The target is an M15 family peptidase from Pseudomonadota.

Target sequence: MTWRQIVDRSEGHIARLAPGFKERVAKWYQELTAKRIPVLIYCSVRTPKEQDELYAQGRSKKGMKVTNAKGTPVAQSFHCYGRAVDAVPCANTAVGGYTPSWDDEKTYQLMRNCAEKYDLRWLSFETPHFEDATFKDWRALAGVATSAPQAEKPTTAARKVGIRKP

Starting nanobody, numbered sequentially along the chain: EVQLVESGGGLVQPGGSLRLSCAASGRPISRFNMGWFRQAPGKGRELVASIMRSGFDRYYPDSVEGRFTISRDNAKRMVYLQMNSLRAEDTAVYYCAAQFLNVDGDFENYWGQGTQVTVSS

Predicted structure:
Amino acid sequence: MTWRQIVDRSEGHIARLAPGFKERVAKWYQELTAKRIPVLIYCSVRTPKEQDELYAQGRSKKGMKVTNAKGTPVAQSFHCYGRAVDAVPCANTAVGGYTPSWDDEKTYQLMRNCAEKYDLRWLSFETPHFEDATFKDWRALAGVATSAPQAEKPTTAARKVGIRKP
Amino acid sequence: EVQLVESGGGLVQPGGSLRLSCAASGRPISRFNMGWFRQAPGKGRELVASIMRSGFDRYYPDSVEGRFTISRDNAKRMVYLQMNSLRAEDTAVYYCAAQFLNVDGDFENYWGQGTQVTVSS
């Protein structure tokens, strides 16, 4: 991919994001571009149906499990609320252009350091994932989206029904 | 871009145990979901164990639950399958598999060449 193609694809994903979060991700992405760090945002919004299809893998569908987050009846992924992106730094190739550099831990750390000032949170166990730090978890997002009251807290982490997407 | 090599297969009596190893090269495996599949003669390839890249979740079908245990050592780039209480029905070629979700949302699957496990008296 050319750097222009990387930017065009990444901006397409940013445009789909929820208001407020969209503007913060855009500023973060502009800072990375200004620092000459090629970054591909390759995933942003997933529908609850798409999330359930990922959940089904290694359960009702053949293959290996890829997520513990359901899409229905209440979405358990920040991606379903337009408040997460998956991003990968890119490296120049010997034949020209850019390709994802999945193992570039140094550049991932630069991306994370830049992300803090824009209220983006990352997960140590899900390297490409950046999400809206102004929400504690998907339950906070679900409460805003549905306006449904949570009359009681679930019993702590023991209920661990996919609080965060792995 | 990742290569997988299985080892530890062989002949074992019913009720016996066997430990399979999978050595990965080319890339670190920390971002891969890892698994073991098996294929008996005349049958399709079936999953027998998987472990997510996070290291938090393991999955086993009912046919091997409680008898097989998958583990991974990312530092050594190794994946293991401990098989206990083996039965004749476990006779198959066992394949190590690695799965990676690419930037287009497609799964990239990498397979080893397999190791034969034969459970026979």

All structures and effects on binding described here are computed, and experiments would be needed to confirm them.

The first candidate, p.Arg31Lys in CDR1, leaves predicted binding essentially unchanged. Like the arginine, the lysine hydrogen-bonds to the backbone of target Trp102, rests against Trp102 and Thr127, and forms a salt bridge with Glu105. It gives up the salt bridge to target Asp103, which therefore seems dispensable. The starting nanobody remains the best design so far.

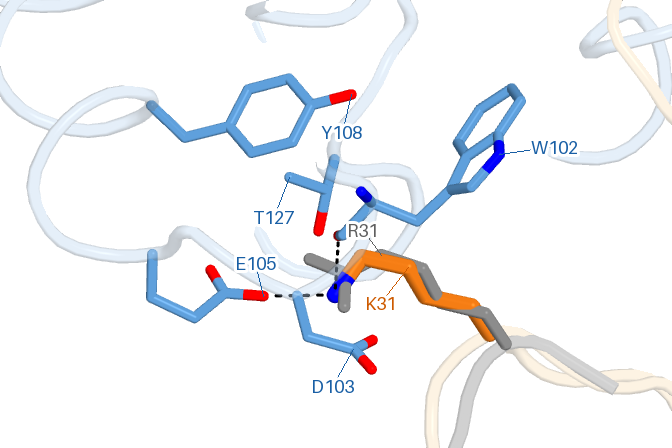
p.Arg31Lys beside target Trp102, Asp103, Glu105 and Thr127, with the old side chain in gray, the new one in orange and target residues in blue. Only one of the repeated predictions is pictured each time, with dashes for its possible hydrogen bonds; the description keeps to bonds found in a majority of the models.

With p.Phe100Tyr/p.Phe107Gly, both in CDR3, predicted binding is sharply reduced. Binder Phe100 normally lies against target Trp102, and Phe107 against target Gln57 and Val66. The candidate has no reliable modelled position on the target, so its new contacts are unknown. Glycine removes an entire hydrophobic ring and tyrosine adds a polar hydroxyl, and either could be responsible.

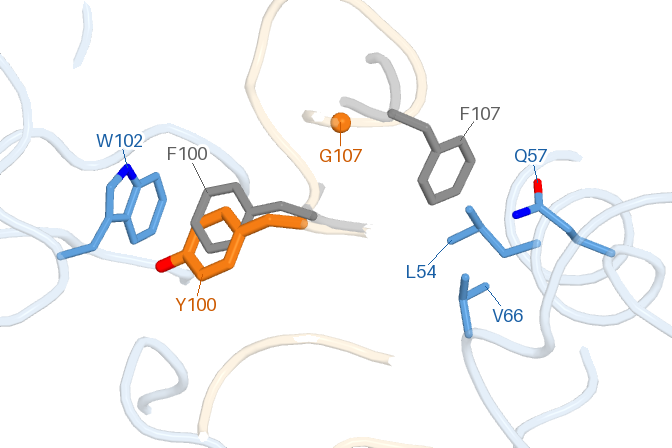
p.Phe100Tyr/p.Phe107Gly overlaid on the earlier design's pose, near target Leu54, Gln57, Val66 and Trp102.

Predicted binding is about the same for p.Pro28Glu/p.Phe56Tyr. In CDR1, Glu28 keeps the proline's contact with target Asp103 and adds a backbone hydrogen bond, but brings like charges together. In CDR2, Tyr56 fails to hold the phenylalanine's contact with target Phe125. Binder Arg27 also loses its salt bridge to Asp103, and Gln99 its contact with target Met64. The new hydrogen bond may offset these losses, but the pair is not kept.

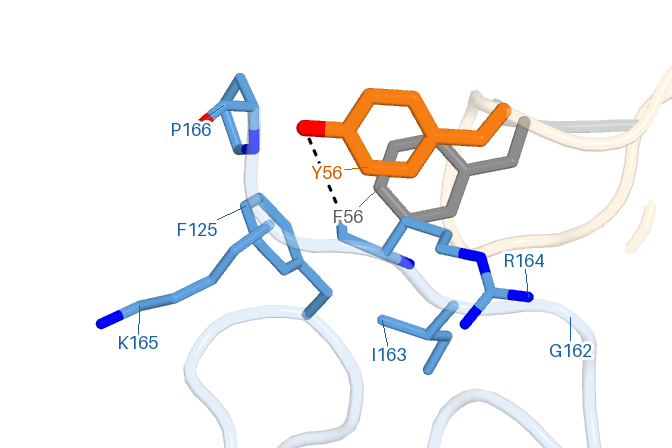
p.Phe56Tyr with target Phe125 and the stretch from Gly162 to Pro166.

The CDR2 candidate p.Arg53Ser/p.Ser54Ala also has little effect on predicted binding. Binder Arg53 forms a salt bridge with target Glu126, whereas the serine only grazes target Phe125. Residue 54 shifts its contact from Phe125 to Glu126 on becoming alanine. The salt bridge appears to contribute little, unless the alanine makes up for it.

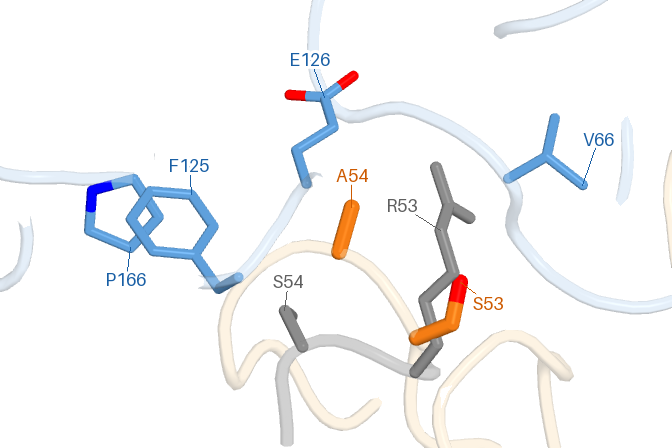
p.Arg53Ser/p.Ser54Ala near target Val66, Phe125 and Glu126.

For p.Asp104Glu in CDR3, predicted binding is effectively unchanged. Both acidic side chains form a salt bridge with Arg9, on a target helix. The extra methylene seems to be accommodated without adding anything, and the aspartate stays.

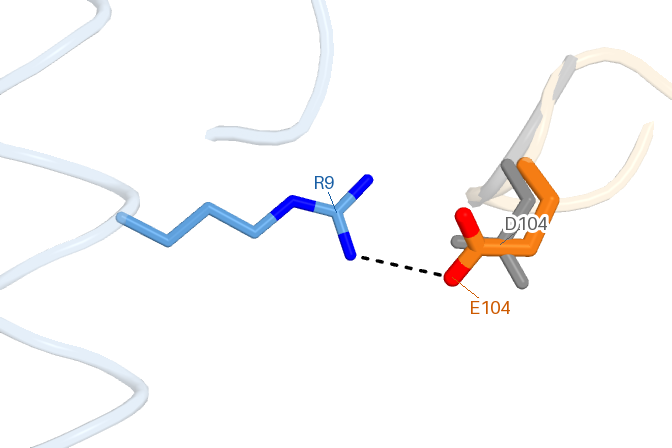
p.Asp104Glu facing target Arg9.

Combining p.Gly35Phe/p.Asp57Ser greatly reduces predicted binding. Gly35, at the end of CDR1, sits just within reach of target Met64, and Asp57 in CDR2 hydrogen-bonds to target Asn68. No dependable complex emerges for the candidate. A phenyl ring may crowd the space that Met64 occupies, and the shorter serine may not reach Asn68, but the two effects cannot be separated.

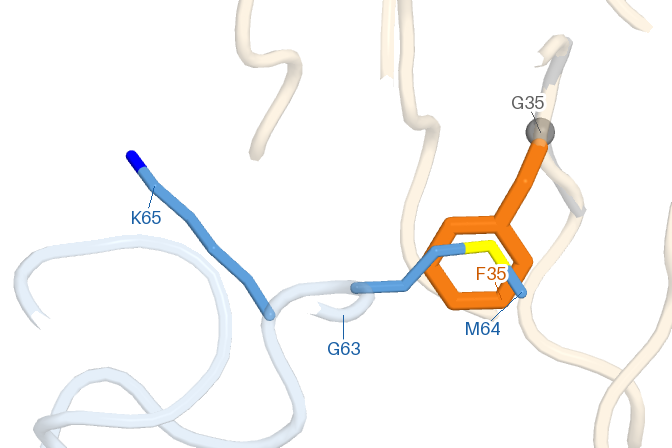
p.Gly35Phe superimposed on the earlier design's pose, beside target Gly63, Met64 and Lys65.

The single CDR3 mutation p.Gln99Trp reduces predicted binding by a wide margin. The glutamine lies against target Met64, as do binder Phe37 and Ser50. With tryptophan, the nanobody can no longer be placed on the target with confidence. The rigid indole is probably too bulky for the space around this methionine.

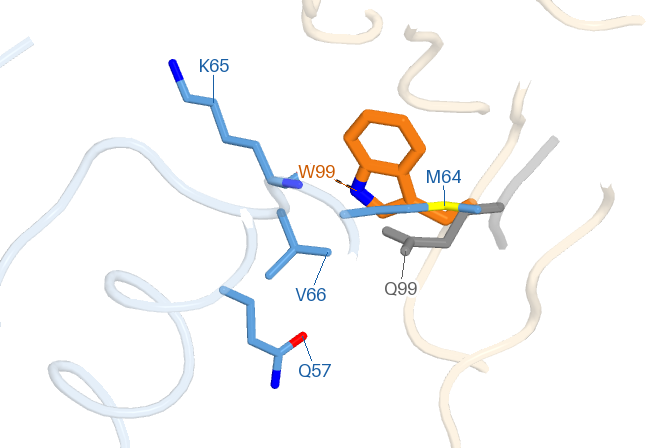
p.Gln99Trp among target Gln57, Met64, Lys65 and Val66.

At the same position, p.Gln99Leu improves predicted binding. Leucine keeps the contact with target Met64, and its moderately sized, nonpolar side chain plausibly suits the methionine better than an amide that makes no hydrogen bond to the target. The gain comes even though binder Arg31 loses its salt bridge to target Asp103. This candidate becomes the best design so far, and Leu99 is carried forward.

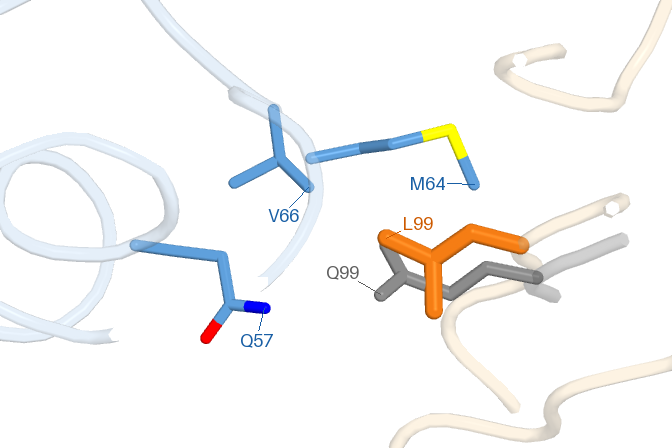
p.Gln99Leu next to target Gln57, Met64 and Val66.

Predicted binding is reduced when p.Leu99Ile follows. Isoleucine still touches target Met64, and framework residue Phe37 even gains a contact with target Gly63, so the contacts alone do not explain the drop. The two isomers are similarly hydrophobic, which points to shape: a branch next to the backbone may fit less well here. Leucine is retained.

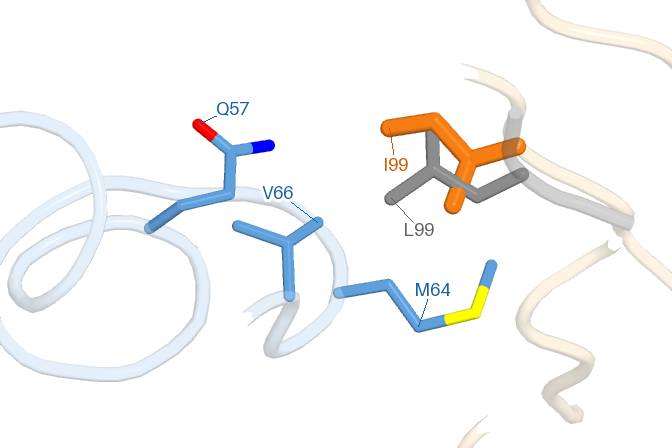
p.Leu99Ile next to target Gln57, Met64 and Val66.

The mutation p.Arg58Lys in CDR2 makes no appreciable difference to predicted binding. Neither side chain has a lasting contact with the target, and the positive charge is preserved, so there is little at the interface for this exchange to alter.

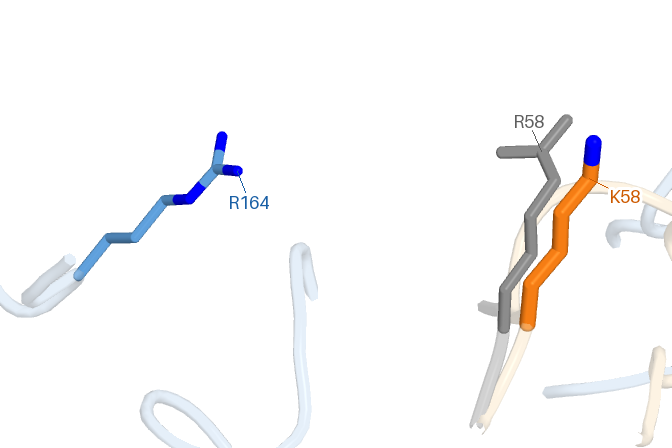
p.Arg58Lys with target Arg164.

With p.Ala98Leu, at the base of CDR3, predicted binding is heavily reduced. The alanine makes only marginal contact with target Met64, and the leucine candidate yields no trustworthy binding arrangement. This position usually points into the nanobody's own fold, so a larger side chain may displace CDR3 rather than add contact with the methionine.

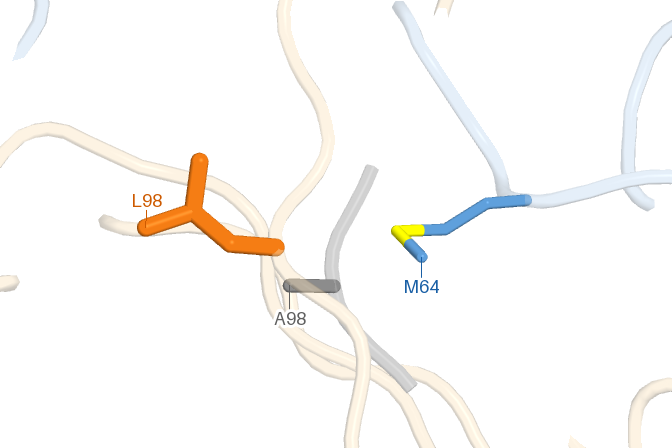
p.Ala98Leu near target Met64.

The candidate p.Met34Phe/p.Ser54His leaves predicted binding roughly where it was. Residue 34, in CDR1, only brushes target Met64 whether it is methionine or phenylalanine. In CDR2, His54 makes a fainter contact with target Phe125 than the serine does. Neither ring finds a substantial partner on the target, and the best design so far stays the same.

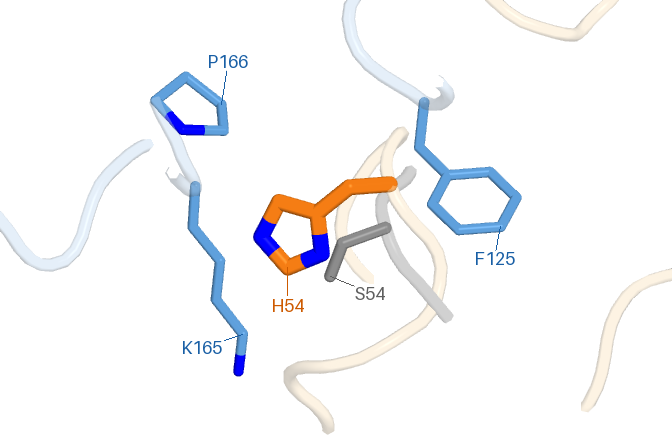
p.Ser54His with target Phe125, Lys165 and Pro166.

Predicted binding is much reduced by p.Phe100Trp/p.Asp104Ala in CDR3. The original residues supply the contact with target Trp102 and the salt bridge to target Arg9, and the candidate settles into no convincing complex. Alanine cannot pair with the arginine's charge, while tryptophan may be too large beside Trp102. Either or both could account for the loss.

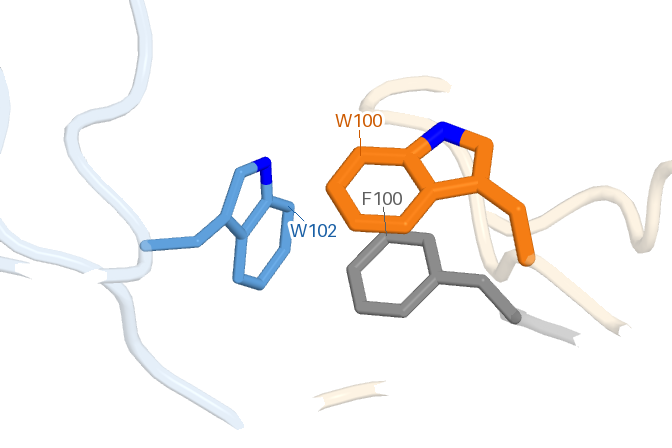
p.Phe100Trp beside target Trp102.

For p.Pro28Tyr/p.Val103Glu, predicted binding is strongly reduced. Binder residue 28 trades its contact with target Asp103 for one with Trp102. In CDR3, Glu103 keeps the valine's backbone hydrogen bond to target Arg9 and its contacts with Leu40, Tyr42 and Trp102, and also touches Pro100. Binder Phe107 loses contact with target Gln57. The likeliest cost is a carboxylate shedding water to enter a largely hydrophobic pocket, although the tyrosine may contribute.

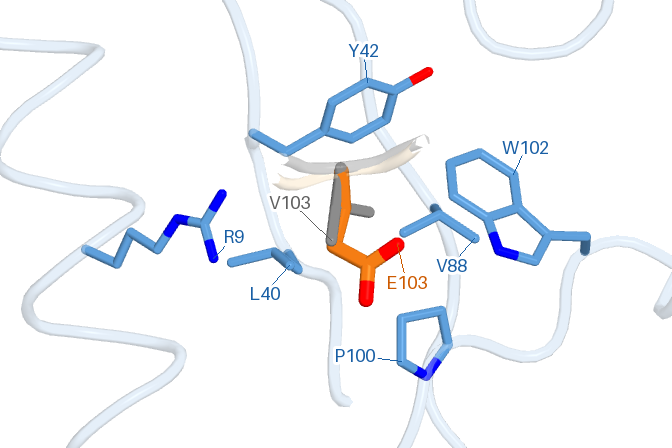
p.Val103Glu among target Arg9, Leu40, Tyr42, Val88, Pro100 and Trp102.

The CDR3 pair p.Phe100Tyr/p.Val103His produces a large reduction in predicted binding. No reliable complex is obtained, so it is unclear what becomes of Phe100's contact with target Trp102 or Val103's contacts with target Arg9, Leu40, Tyr42 and Trp102. A larger, polar imidazole may fit the valine's pocket poorly. However, Tyr100 also appears in an earlier candidate with a large loss, so histidine cannot be singled out.

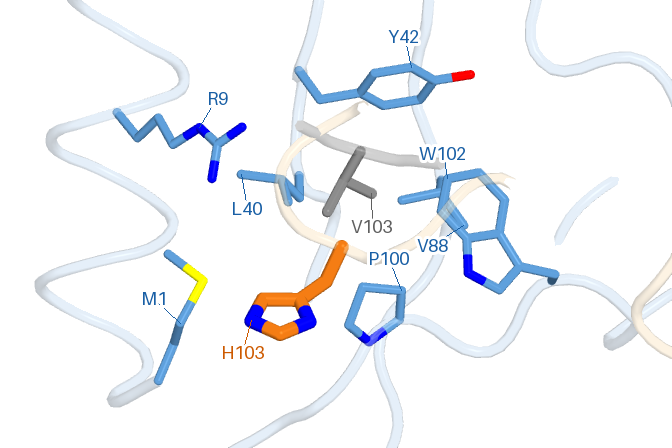
p.Val103His among target Arg9, Leu40, Tyr42, Pro100 and Trp102.

With p.Pro28Lys/p.Ser54Gly, predicted binding is improved. Lys28 keeps the contact with target Asp103 and adds a backbone hydrogen bond, while Gly54 retains only a glancing contact with target Phe125. Unlike proline, lysine has a backbone NH to donate. Glu28 also makes a backbone bond to Asp103, but a positive charge should suit this acidic surface better. The glycine may help by relaxing the CDR2 turn, so neither mutation can take sole credit. Both join Leu99 in the best design so far.

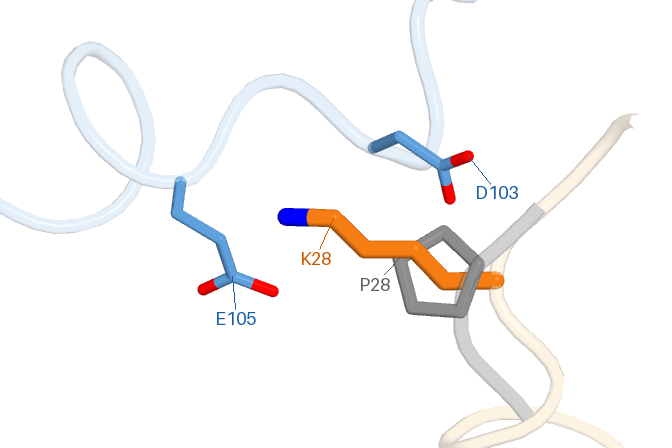
p.Pro28Lys beside target Asp103 and Glu105.

Predicted binding is reduced for p.Tyr59Ala/p.Ala97Pro. In the best design so far, Tyr59 of CDR2 rests on target Lys65 and hydrogen-bonds to Asn68, and alanine keeps only the Lys65 contact. At the base of CDR3, Pro97 presses more closely on target Met64 than the alanine does. Binder Phe107 gains a contact with target Leu54, but Arg31 loses its salt bridge to target Glu105. The lost polar interactions, or strain from a proline in a strand, may outweigh the added packing, and the pair is dropped.

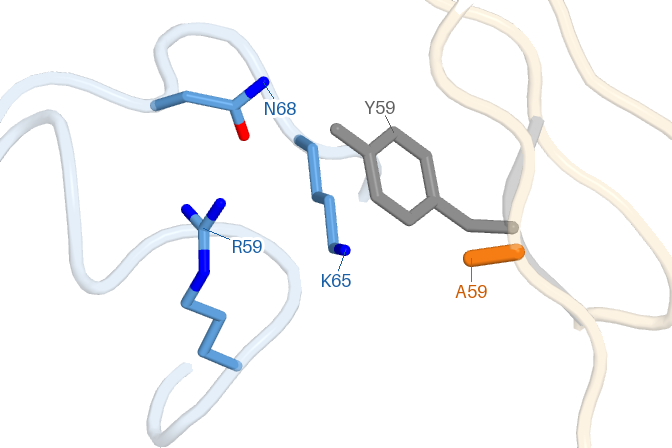
p.Tyr59Ala near target Arg59, Lys65 and Asn68.

The candidate p.Arg31His/p.Leu99Arg improves predicted binding. His31 preserves the hydrogen bond to the backbone of target Trp102 and the contacts with Trp102 and Thr127, and additionally reaches Pro128. It gives up the arginine's salt bridge to Glu105 and hydrogen bond to Thr127, but also removes a positive charge from near target Arg112. Binder Lys28 now pairs with Glu105 instead.

In CDR3, Arg99 replaces leucine's packing against target Met64 with hydrogen bonds to that residue's backbone and to target Gln57. Its long, flexible chain can presumably reach these polar groups without the crowding suspected for tryptophan. Binder Asn33 gains a contact with target Val66, while Arg53 loses a hydrogen bond to the Val66 backbone. Either mutation could drive the gain, and both are kept.

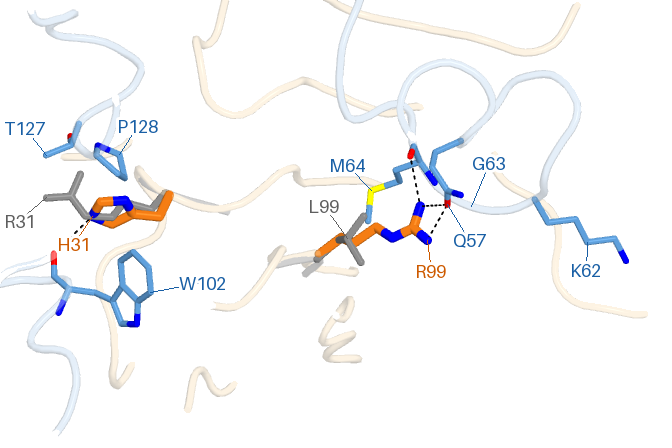
p.Arg31His/p.Leu99Arg with target Gln57, Met64, Trp102, Thr127 and Pro128.

That candidate is the best design overall. It differs from the starting nanobody by p.Pro28Lys/p.Arg31His/p.Ser54Gly/p.Gln99Arg, its predicted binding is greatly improved, and its interface is modelled with confidence.

Final sequence: EVQLVESGGGLVQPGGSLRLSCAASGRKISHFNMGWFRQAPGKGRELVASIMRGGFDRYYPDSVEGRFTISRDNAKRMVYLQMNSLRAEDTAVYYCAARFLNVDGDFENYWGQGTQVTVSS

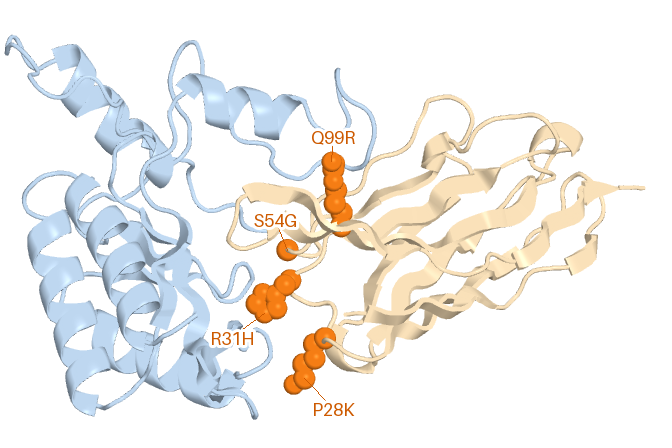
The whole final complex, with the target in pale blue, the binder in pale orange and the side chains that differ from the start as orange spheres.

The predictions favor a binder that fits closely around the target loop bearing Met64, using Phe37, Ser50 and Met52, with Asp57 and Tyr59 hydrogen-bonding to target Asn68. Binder position 99 does well with leucine against Met64 or, alongside His31, with arginine bonding to Gln57 and the Met64 backbone. Isoleucine there fares worse than leucine, and tryptophan far worse than glutamine. Binder position 98 is best kept small, and probably 35 as well.

Around target Trp102, the favored binder keeps Phe100 and places a compact hydrophobic residue, Val103, against target Leu40 and Tyr42. It also keeps an acid, aspartate or glutamate, at 104 for target Arg9, and Phe107 against target Gln57 and Val66. Charged or polar replacements for Val103, larger rings at 100 and removal of the side chains at 104 or 107 all accompany large predicted losses, though only as parts of pairs.

In CDR1, the predictions favor lysine at 28 facing target Asp103 and Glu105, and histidine at 31 against target Trp102, Thr127 and Pro128, each supported only in combination with another mutation. Binder positions 53, 54 and 58 appear more forgiving. Above all, the predictions argue against extra bulk around target Met64 and against polarity in the pocket that holds binder Val103.